# Nanobody substitutions against a Roseovarius phage tail assembly chaperone

The target was a phage tail assembly chaperone from Roseovarius, possibly a single domain of it.

Target sequence: MTSFRFNPRPTTWVTVRLNVPAEDGPQVQTFRAKFLILPQEERNRLGTLDGKAGLEQVWLDWQEIADVDGKPIPYSDALRAELLEFDYVLLGVADAYARAMMGIEAKN

Starting nanobody, numbered sequentially along the chain: QVQLQESGGGLVQAGGSLRLSCAVSGIKEIPEFLYWYRQAPGKQRELVAIIPTKDFTVYADSAKGRFTISRDNTKNTVYLQMDNLKPEDTAVYYCNALANRTEYWGQGTQVTVSS

Folding the sequences together gives this model.
């Protein structure tokens, strides 16, 4: 058994689902994202930022993003910013973040 | 319990506008995360817009610039204003909310855009 260890900046890994545009219509693709878990008041403050800026405060890392040849692409702040310029990425990451925050509230 | 009820759908000519409403009942506060989805015949349900909190809104590429999601907390209602409608916008539109560890869905409202 482990005593409760309070981490004021907890994180969680979740699956992000993207509807990736393709010639034959949208295709679902996934990756793993690491999100900062925030209390309600801090989430309200993020809501005063635009969507990209808000997500950049909470999307900290990823796994399972690969280039066209299947080679893993490591996390970087610069590539995160580039990815969030695509609306289908912004939408999928925002959705994954929302679900992650609701899951944290429900764990009790 | 918690219920979502969409309204405002109908038949409209291409280029026209519709305003959809989603009334939320069975809870005292509007859920933090609210969504609009749509599903065209024979296609998978697709996410159209998210409003996670006050001013933070995110739209699918097909909706950006034409659709606007908003909320009125005094009426516990979420809106989707749809402008410059196209035949490919024809679908059943659903509102969806995340609250109390679960998802809640409305029954949907039909939007039909004729060419």
């Amino acid at each position: 058994m482990t005593s409760f260890r309070f981490n004021p900046r907890p994180t969680t890994w979740v699956t992000v689902r993207l509807n990736v545009p393709a010639e034959d219509g949208p295709q679902v693709q996934t990756f793993r994202a690491k999100f900062l878990i925030l209390p309600q008041e801090e989430r309200n403050r993020l809501g005063t930022l635009d969507g990209k800026a808000g997500l950049e405060q909470v999307w900290l890392d990823w796994q399972e993003i690969a280039d066209v040849d299947g080679k893993p692409i490591p996390y970087s702040d610069a590539l995160r910013a580039e990815l969030l310029e695509f609306d289908y990425v912004l939408l999928g990451v925002a959705d994954a973040y929302a679900r992650a925050m609701m899951g944290i509230e429900a764990k009790n | 319990q918690v219920q979502l009820q969409e309204s405002g759908g109908g038949l409209v000519q291409a280029g026209g506008s519709l305003r959809l409403s989603c009334a939320v009942s069975g809870i005292k506060e509007i859920p933090e995360f609210l969504y609009w989805y749509r599903q065209a015949p024979g296609k998978q349900r697709e996410l159209v817009a998210i409003i996670p909190t006050k001013d933070f809104t995110v739209y699918a590429d097909s909706a950006k610039g034409r659709f606007t999601i908003s909320r009125d907390n005094t009426k516990n209602t979420v809106y989707l204003q749809m402008d410059n409608l196209k035949p490919e916008d024809t679908a059943v539109y659903y509102c969806n909310a995340l609250a109390n560890r679960t998802e809640y869905w409305g029954q949907g409202t039909q939007v039909t855009v004729s060419s």

All structures and binding outcomes described here were computed, and none was measured.

## CDR1 and CDR2 against the target helices

The first round combined F33→Y + T53→G + F56→W. Binder F33 had rested against target A98, M101 and M102, T53 had grazed target R43, N44 and G47, and F56 had lain over target G47, D50 and G51. With these substitutions, the binder was expected to bind more tightly, and it became the incumbent, the best design so far. Y33 kept the nonpolar contacts and added hydrogen bonds to target R43 and E105. W56 reached target L46, G54, L55 and Y97, while G53 made no lasting contact. The added hydroxyl and larger ring may have outweighed a lost salt bridge between binder K64 and target D87, but no substitution could be credited alone.

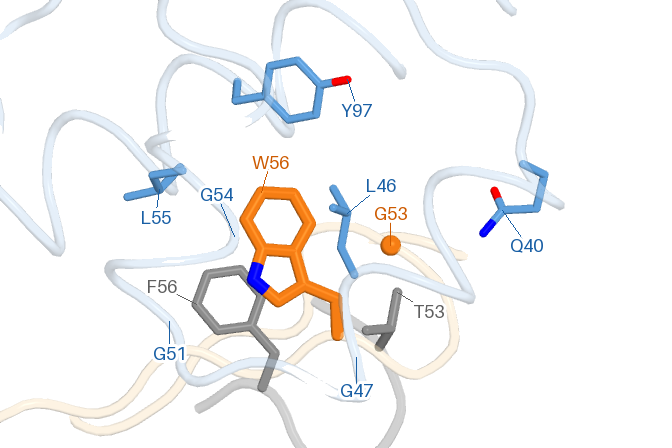
F56→W and T53→G near target L46, G47, G54, L55 and Y97, with old side chains in gray, new ones in orange and target residues in blue. Dashes in these pictures mark polar contacts in a single prediction; some don't hold up in repeat predictions, and the text doesn't count them.

## CDR3 and CDR1 around target R99 and M102

Round 2 tested L98→F, at a CDR3 leucine that lay against target R99 and M102. Predicted binding deteriorated sharply, and the incumbent stayed. The model could not place the variant reliably, so its contacts were unknown. A rigid aromatic ring may have fitted poorly in the space the leucine occupied.

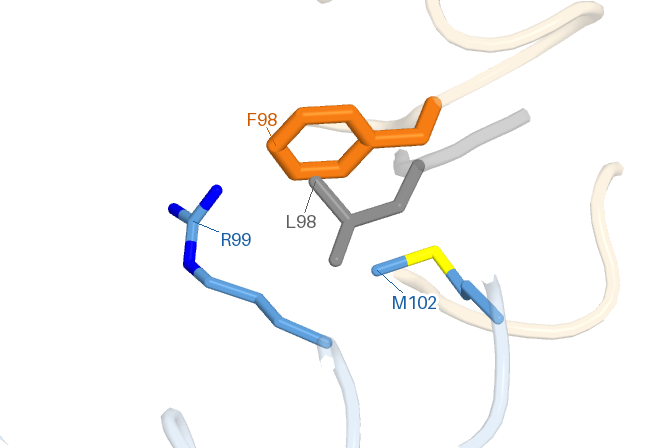
L98→F with target R99 and M102.

In round 3, E103→L replaced a binder glutamate that lay alongside target R99 and formed a salt bridge with it. As a result, much of the predicted affinity was lost, and no dependable binding arrangement emerged. Leucine could not pair with the arginine's charge, a plausible cause.

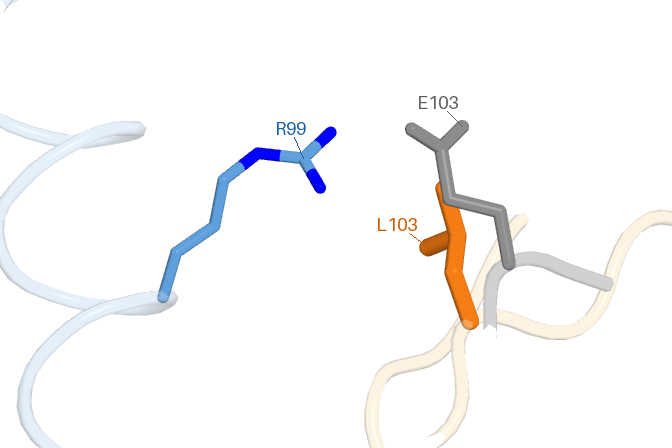
E103→L with target R99.

Round 4 introduced Y33→H. The binder's tyrosine had hydrogen-bonded to target R43 and E105 while covering A98, M101 and M102. Modelled binding fell far below that of the incumbent, and the complex was too uncertain to interpret. Histidine is shorter and more polar, and probably could not both cover that surface and reach the charged partners.

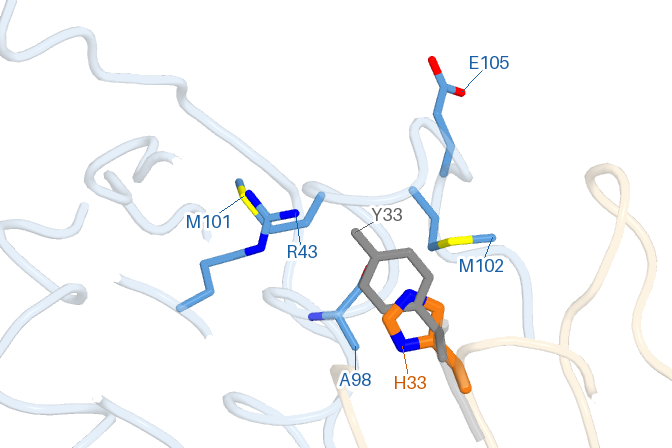
Y33→H with target R43, A98, M101, M102 and E105.

## CDR2 beside target G47

Round 5 made D55→F, at a binder aspartate that only brushed target G47. With this substitution, the binder was expected to bind less tightly. F55 met target R43 and G47, but the binder shifted. Its W56 gained target G51 and A94 while losing L46, and its Y33 lost the hydrogen bond to target E105. The new contact apparently came at the expense of better ones.

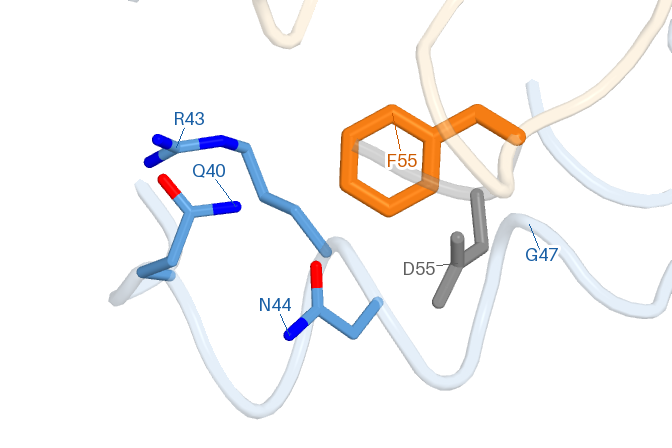
D55→F with target Q40, R43, N44 and G47.

Round 6 replaced the same lightly engaged aspartate through D55→P. Computed binding again deteriorated, and the incumbent was retained. P55 settled against target G47, and binder K64 regained its salt bridge with target D87, but binder Y33 lost target M101 and E105. Both replacements thus disturbed Y33, suggesting that the aspartate helped to seat the binder despite touching so little.

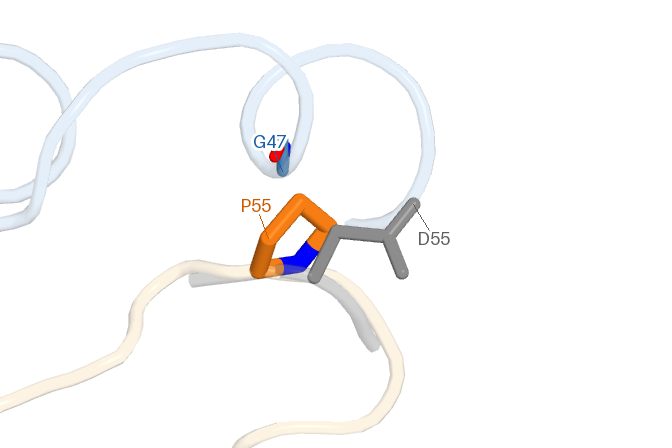
D55→P beside target G47, with the old binder superimposed on the new pose.

## The charged face at target D95 and R99

In round 7, E103→T altered the binder's salt-bridge partner for target R99. The predicted result was a large loss of affinity, with no trustworthy model of the complex. Threonine is polar, yet it fared as poorly as leucine, which suggested that the position needed glutamate's charge, its reach, or both.

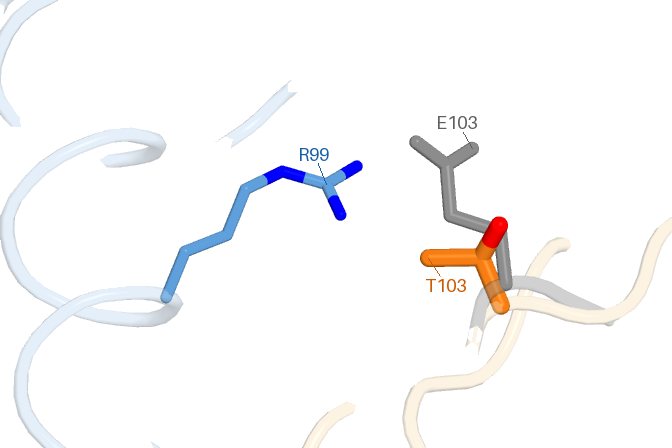
E103→T with target R99.

Round 8 tested Y35→R, at a CDR1 tyrosine that leaned on target D95 and hydrogen-bonded to it. Relative to the incumbent, expected binding was far weaker, and the binder's placement was unresolved. Although arginine could in principle pair with D95, it gave up the flat ring and may have brought positive charge too near target R99.

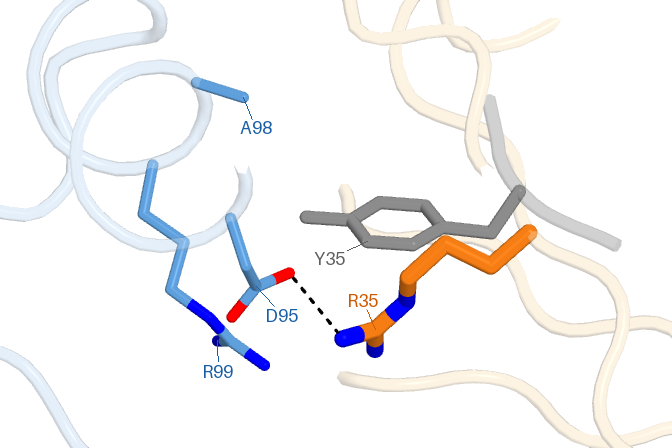
Y35→R with target D95, A98 and R99.

Round 9 combined Y35→R + L98→F, replacing both the tyrosine at target D95 and the leucine at target R99 and M102. With the pair, the binder was expected to bind much less tightly, again without a reliable structure. Each substitution had been damaging alone, and neither appeared to compensate for the other.

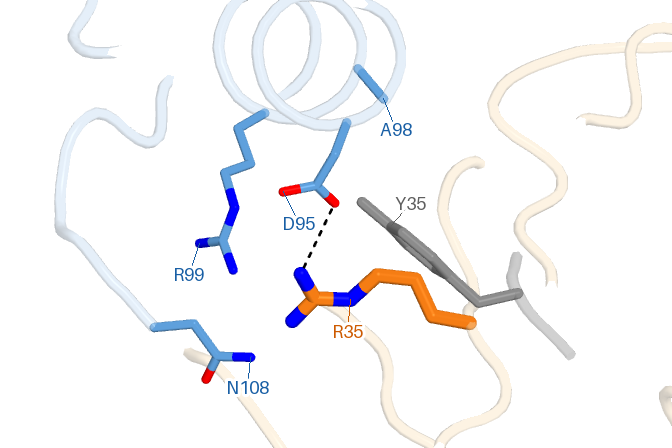
Y35→R, from the double substitution, with target D95, A98, R99 and N108.

## The target's C-terminal end

Round 10 paired L98→M + R101→Q. Binder L98 had touched target R99 and M102, while binder R101 had hydrogen-bonded to the backbone of target G103 and lain against A106. Predicted binding deteriorated greatly, and no credible pose was found. The result was consistent with a need for leucine's branched shape at position 98, although the two effects could not be separated.

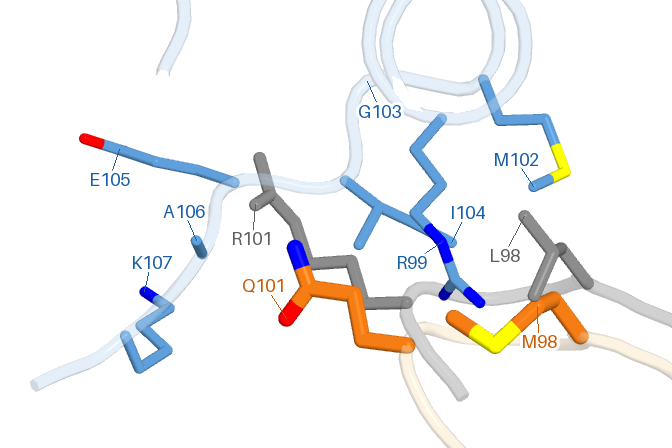
L98→M and R101→Q with target R99, M102, G103 and A106.

Round 11 comprised Y33→T + T57→N + T102→S. Binder Y33 had spanned target R43, A98, M101, M102 and E105, whereas T57 and T102 had only skimmed target G51 and M102, respectively. Affinity was lost in the prediction, and the incumbent stood. T33 retained only target A98, N57 and S102 remained marginal, and binder R101 lost target G103 and A106. Shortening residue 33 was the likeliest cause, though it was not isolated here.

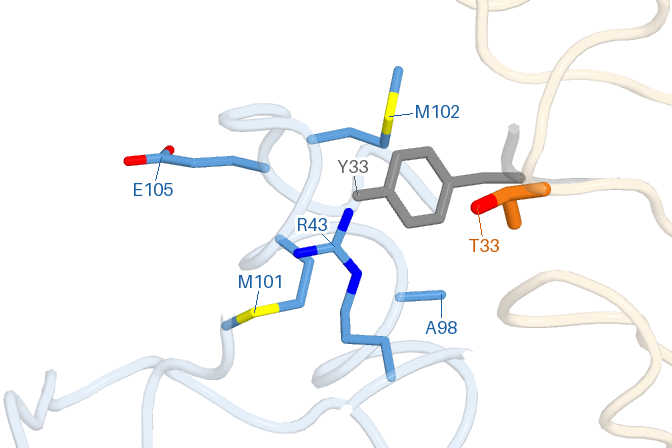
Y33→T with target R43, A98, M101, M102 and E105.

## CDR2 around target A94

Round 12 introduced P52→I + K54→Q. Binder P52 had made glancing contact with target A94 and A98, and K54 had rested on target N44. Modelled binding improved, and this design became the incumbent. I52 lightly touched target A94, Y97 and A98, while Q54 had no persistent partner. Elsewhere, binder L98 gained target A98 and binder K64 paired with target D87, but binder Y33 lost its bond to target E105. These mixed changes did not clearly explain the gain.

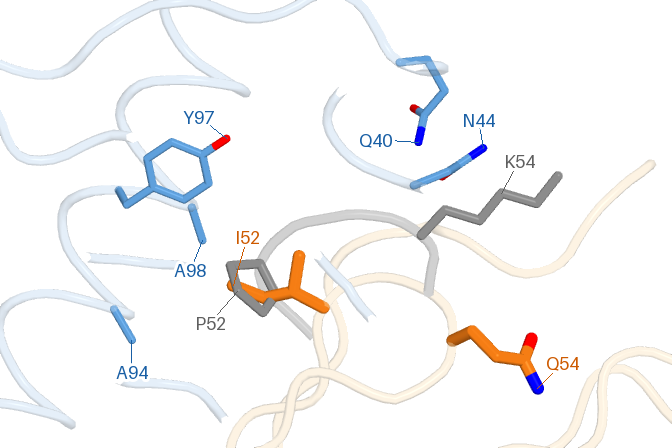
P52→I and K54→Q with target N44, A94, Y97 and A98.

Round 13 tested I50→L + T57→Y. Binder I50 had sat against target L91, A94 and D95, with T57 at the fringe of target G51. With these substitutions, the binder was expected to bind less tightly. L50 kept only target A94, and Y57 found no stable contact. Isoleucine's branching close to the backbone may have suited this helix surface better, although the tyrosine could also have contributed.

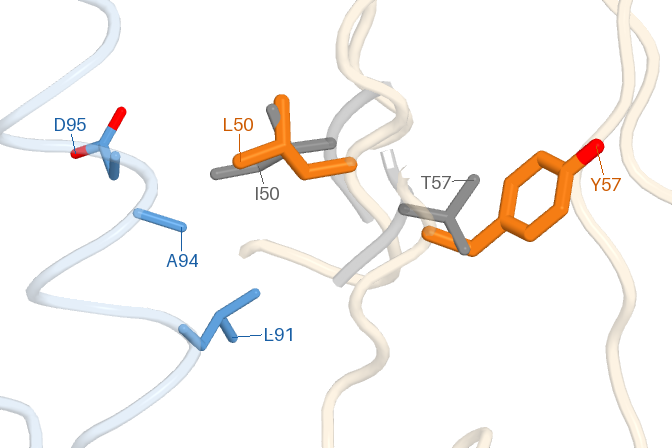
I50→L and T57→Y with target L91, A94 and D95.

In round 14, Y35→D + I50→F replaced the binder's hydrogen-bond donor to target D95 and its isoleucine over target L91, A94 and D95. Computed binding deteriorated severely, and the pose could not be established. Like charges near D95 or crowding by the phenylalanine might each have been responsible.

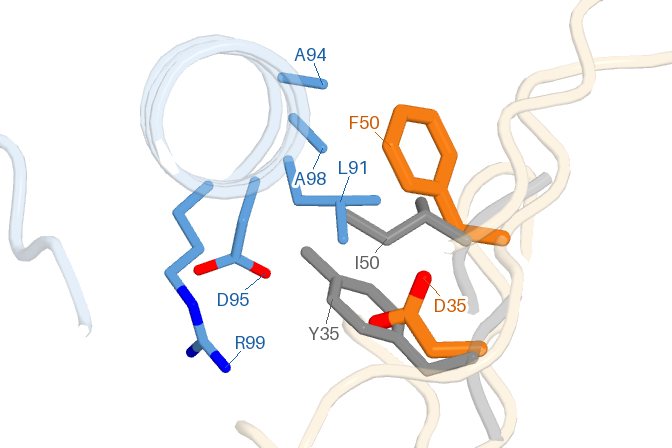
I50→F and Y35→D with target L91, A94, D95, A98 and R99.

## The surface around target M102 and E105

Round 15 made R101→G. In the current incumbent, this binder arginine had only a faint contact with target M102. Predicted affinity was gained, and the substitution was carried forward. G101 itself just reached target M102 and A106, but binder Y33 recovered its hydrogen bond to target E105 and binder I52 closed onto target A98. Removing a long, little-used side chain may have let the surfaces settle together, even though binder E32 now approached the like charge of target E105.

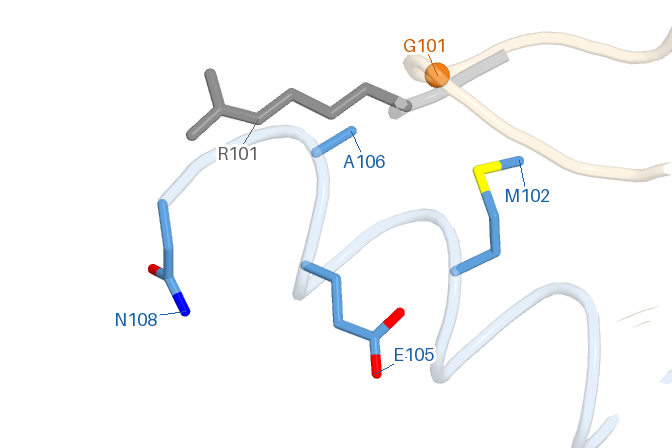
R101→G with target M102, E105, A106 and N108.

Round 16 tested Y33→N, at a tyrosine now hydrogen-bonded to target R43 and E105 and in contact with A98, M101, M102 and E105. Expected binding dropped far below that of the incumbent. N33 touched only target A98. Together with the histidine and threonine variants, this suggested that hydrogen-bonding ability was insufficient without a large ring to cover the methionines.

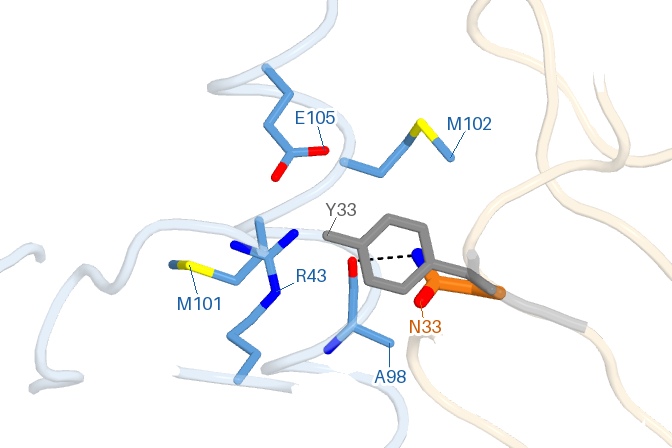
Y33→N with target R43, A98, M101, M102 and E105.

## The surface from target G51 to D95

Round 17 introduced V58→L, where the binder's valine had nestled against target L90, L91 and A94. With this substitution, the binder was expected to bind less tightly. L58 exchanged target L91 for G51, while binder Y33, I52 and D55 lost their links to target E105, A98 and G47, respectively. The longer side chain may have propped the surfaces slightly apart.

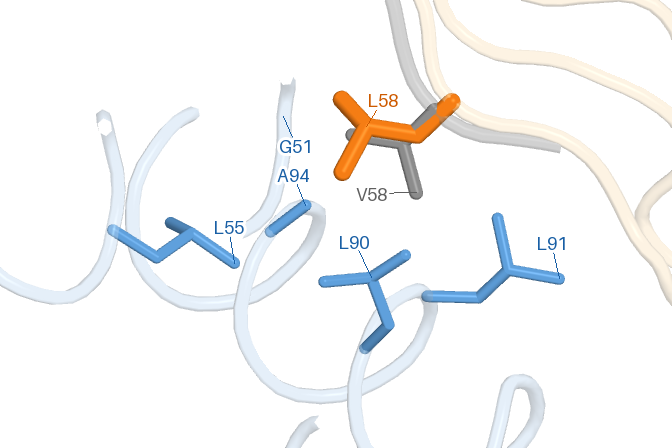
V58→L with target G51, L55, L90, L91 and A94.

Round 18 examined Y35→D alone, removing the ring and hydroxyl that engaged target D95. Predicted binding deteriorated steeply, and the incumbent was kept. D35 placed a negative charge next to D95, and binder Y33 and D55 lost their links to target E105 and G47. Repulsion probably contributed, but arginine had also been strongly disfavored, so the neutral aromatic side chain itself appeared to matter.

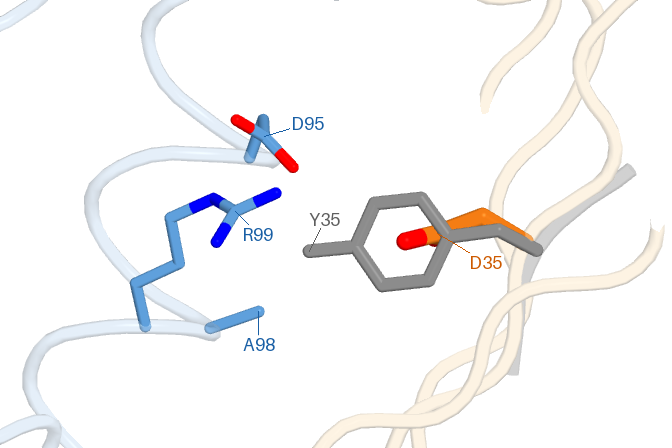
Y35→D with target D95, A98 and R99.

Round 19 made W56→Y. The binder's tryptophan had covered target L46, G47, G54, L55 and Y97. Affinity was predicted to rise, and the variant became the incumbent. Y56 lay against target L46, G51 and G54 and hydrogen-bonded to the backbone of G51 and L55. Glycines leave a helix backbone exposed, which probably suited a flat ring carrying a hydroxyl.

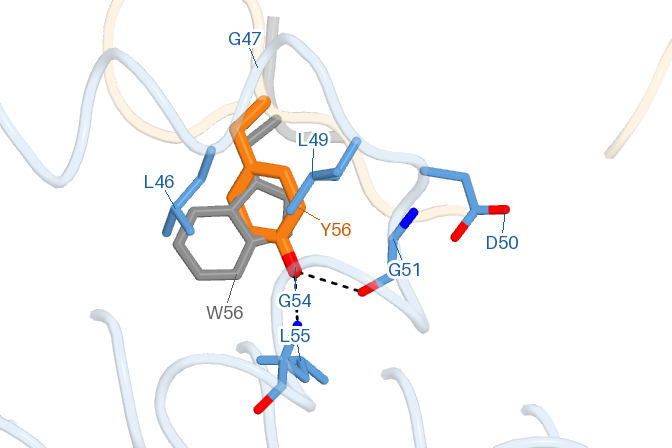
W56→Y with target L46, G47, G51, G54 and L55.

## What the target wants from a binder

The round 19 design was the best overall, with a confidently modelled interface and predicted binding far stronger than at the start. It carried F33→Y + P52→I + T53→G + K54→Q + F56→Y + R101→G.

Final sequence: QVQLQESGGGLVQAGGSLRLSCAVSGIKEIPEYLYWYRQAPGKQRELVAIIIGQDYTVYADSAKGRFTISRDNTKNTVYLQMDNLKPEDTAVYYCNALANGTEYWGQGTQVTVSS

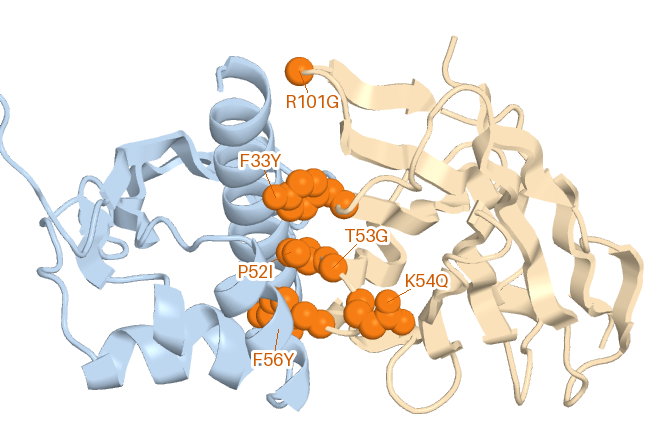
The final complex, with the target in pale blue, the binder in pale orange and side chains that differ from the start as orange spheres.

The predictions favored tyrosine at binder positions 33, 35 and 56, each combining surface contact with hydrogen bonding. Y33 covered target A98, M101 and M102 while reaching R43 and E105, Y35 engaged target D95, and Y56 met the exposed backbone around target G51. They also favored glutamate at binder position 103, opposite target R99. Binder E32 paired with target R43, although it was never varied.

Between these anchors, the models preferred branched aliphatic residues of particular size: binder I50 and V58 around target A94, and binder L98 against target A98, R99 and M102. At the margins, they favored keeping binder D55 and trimming binder residue 101 to glycine. The changes to avoid, on these predictions, were smaller residues at binder position 33, either charge at 35, neutral residues at 103, and added bulk at 55, 58 or 98.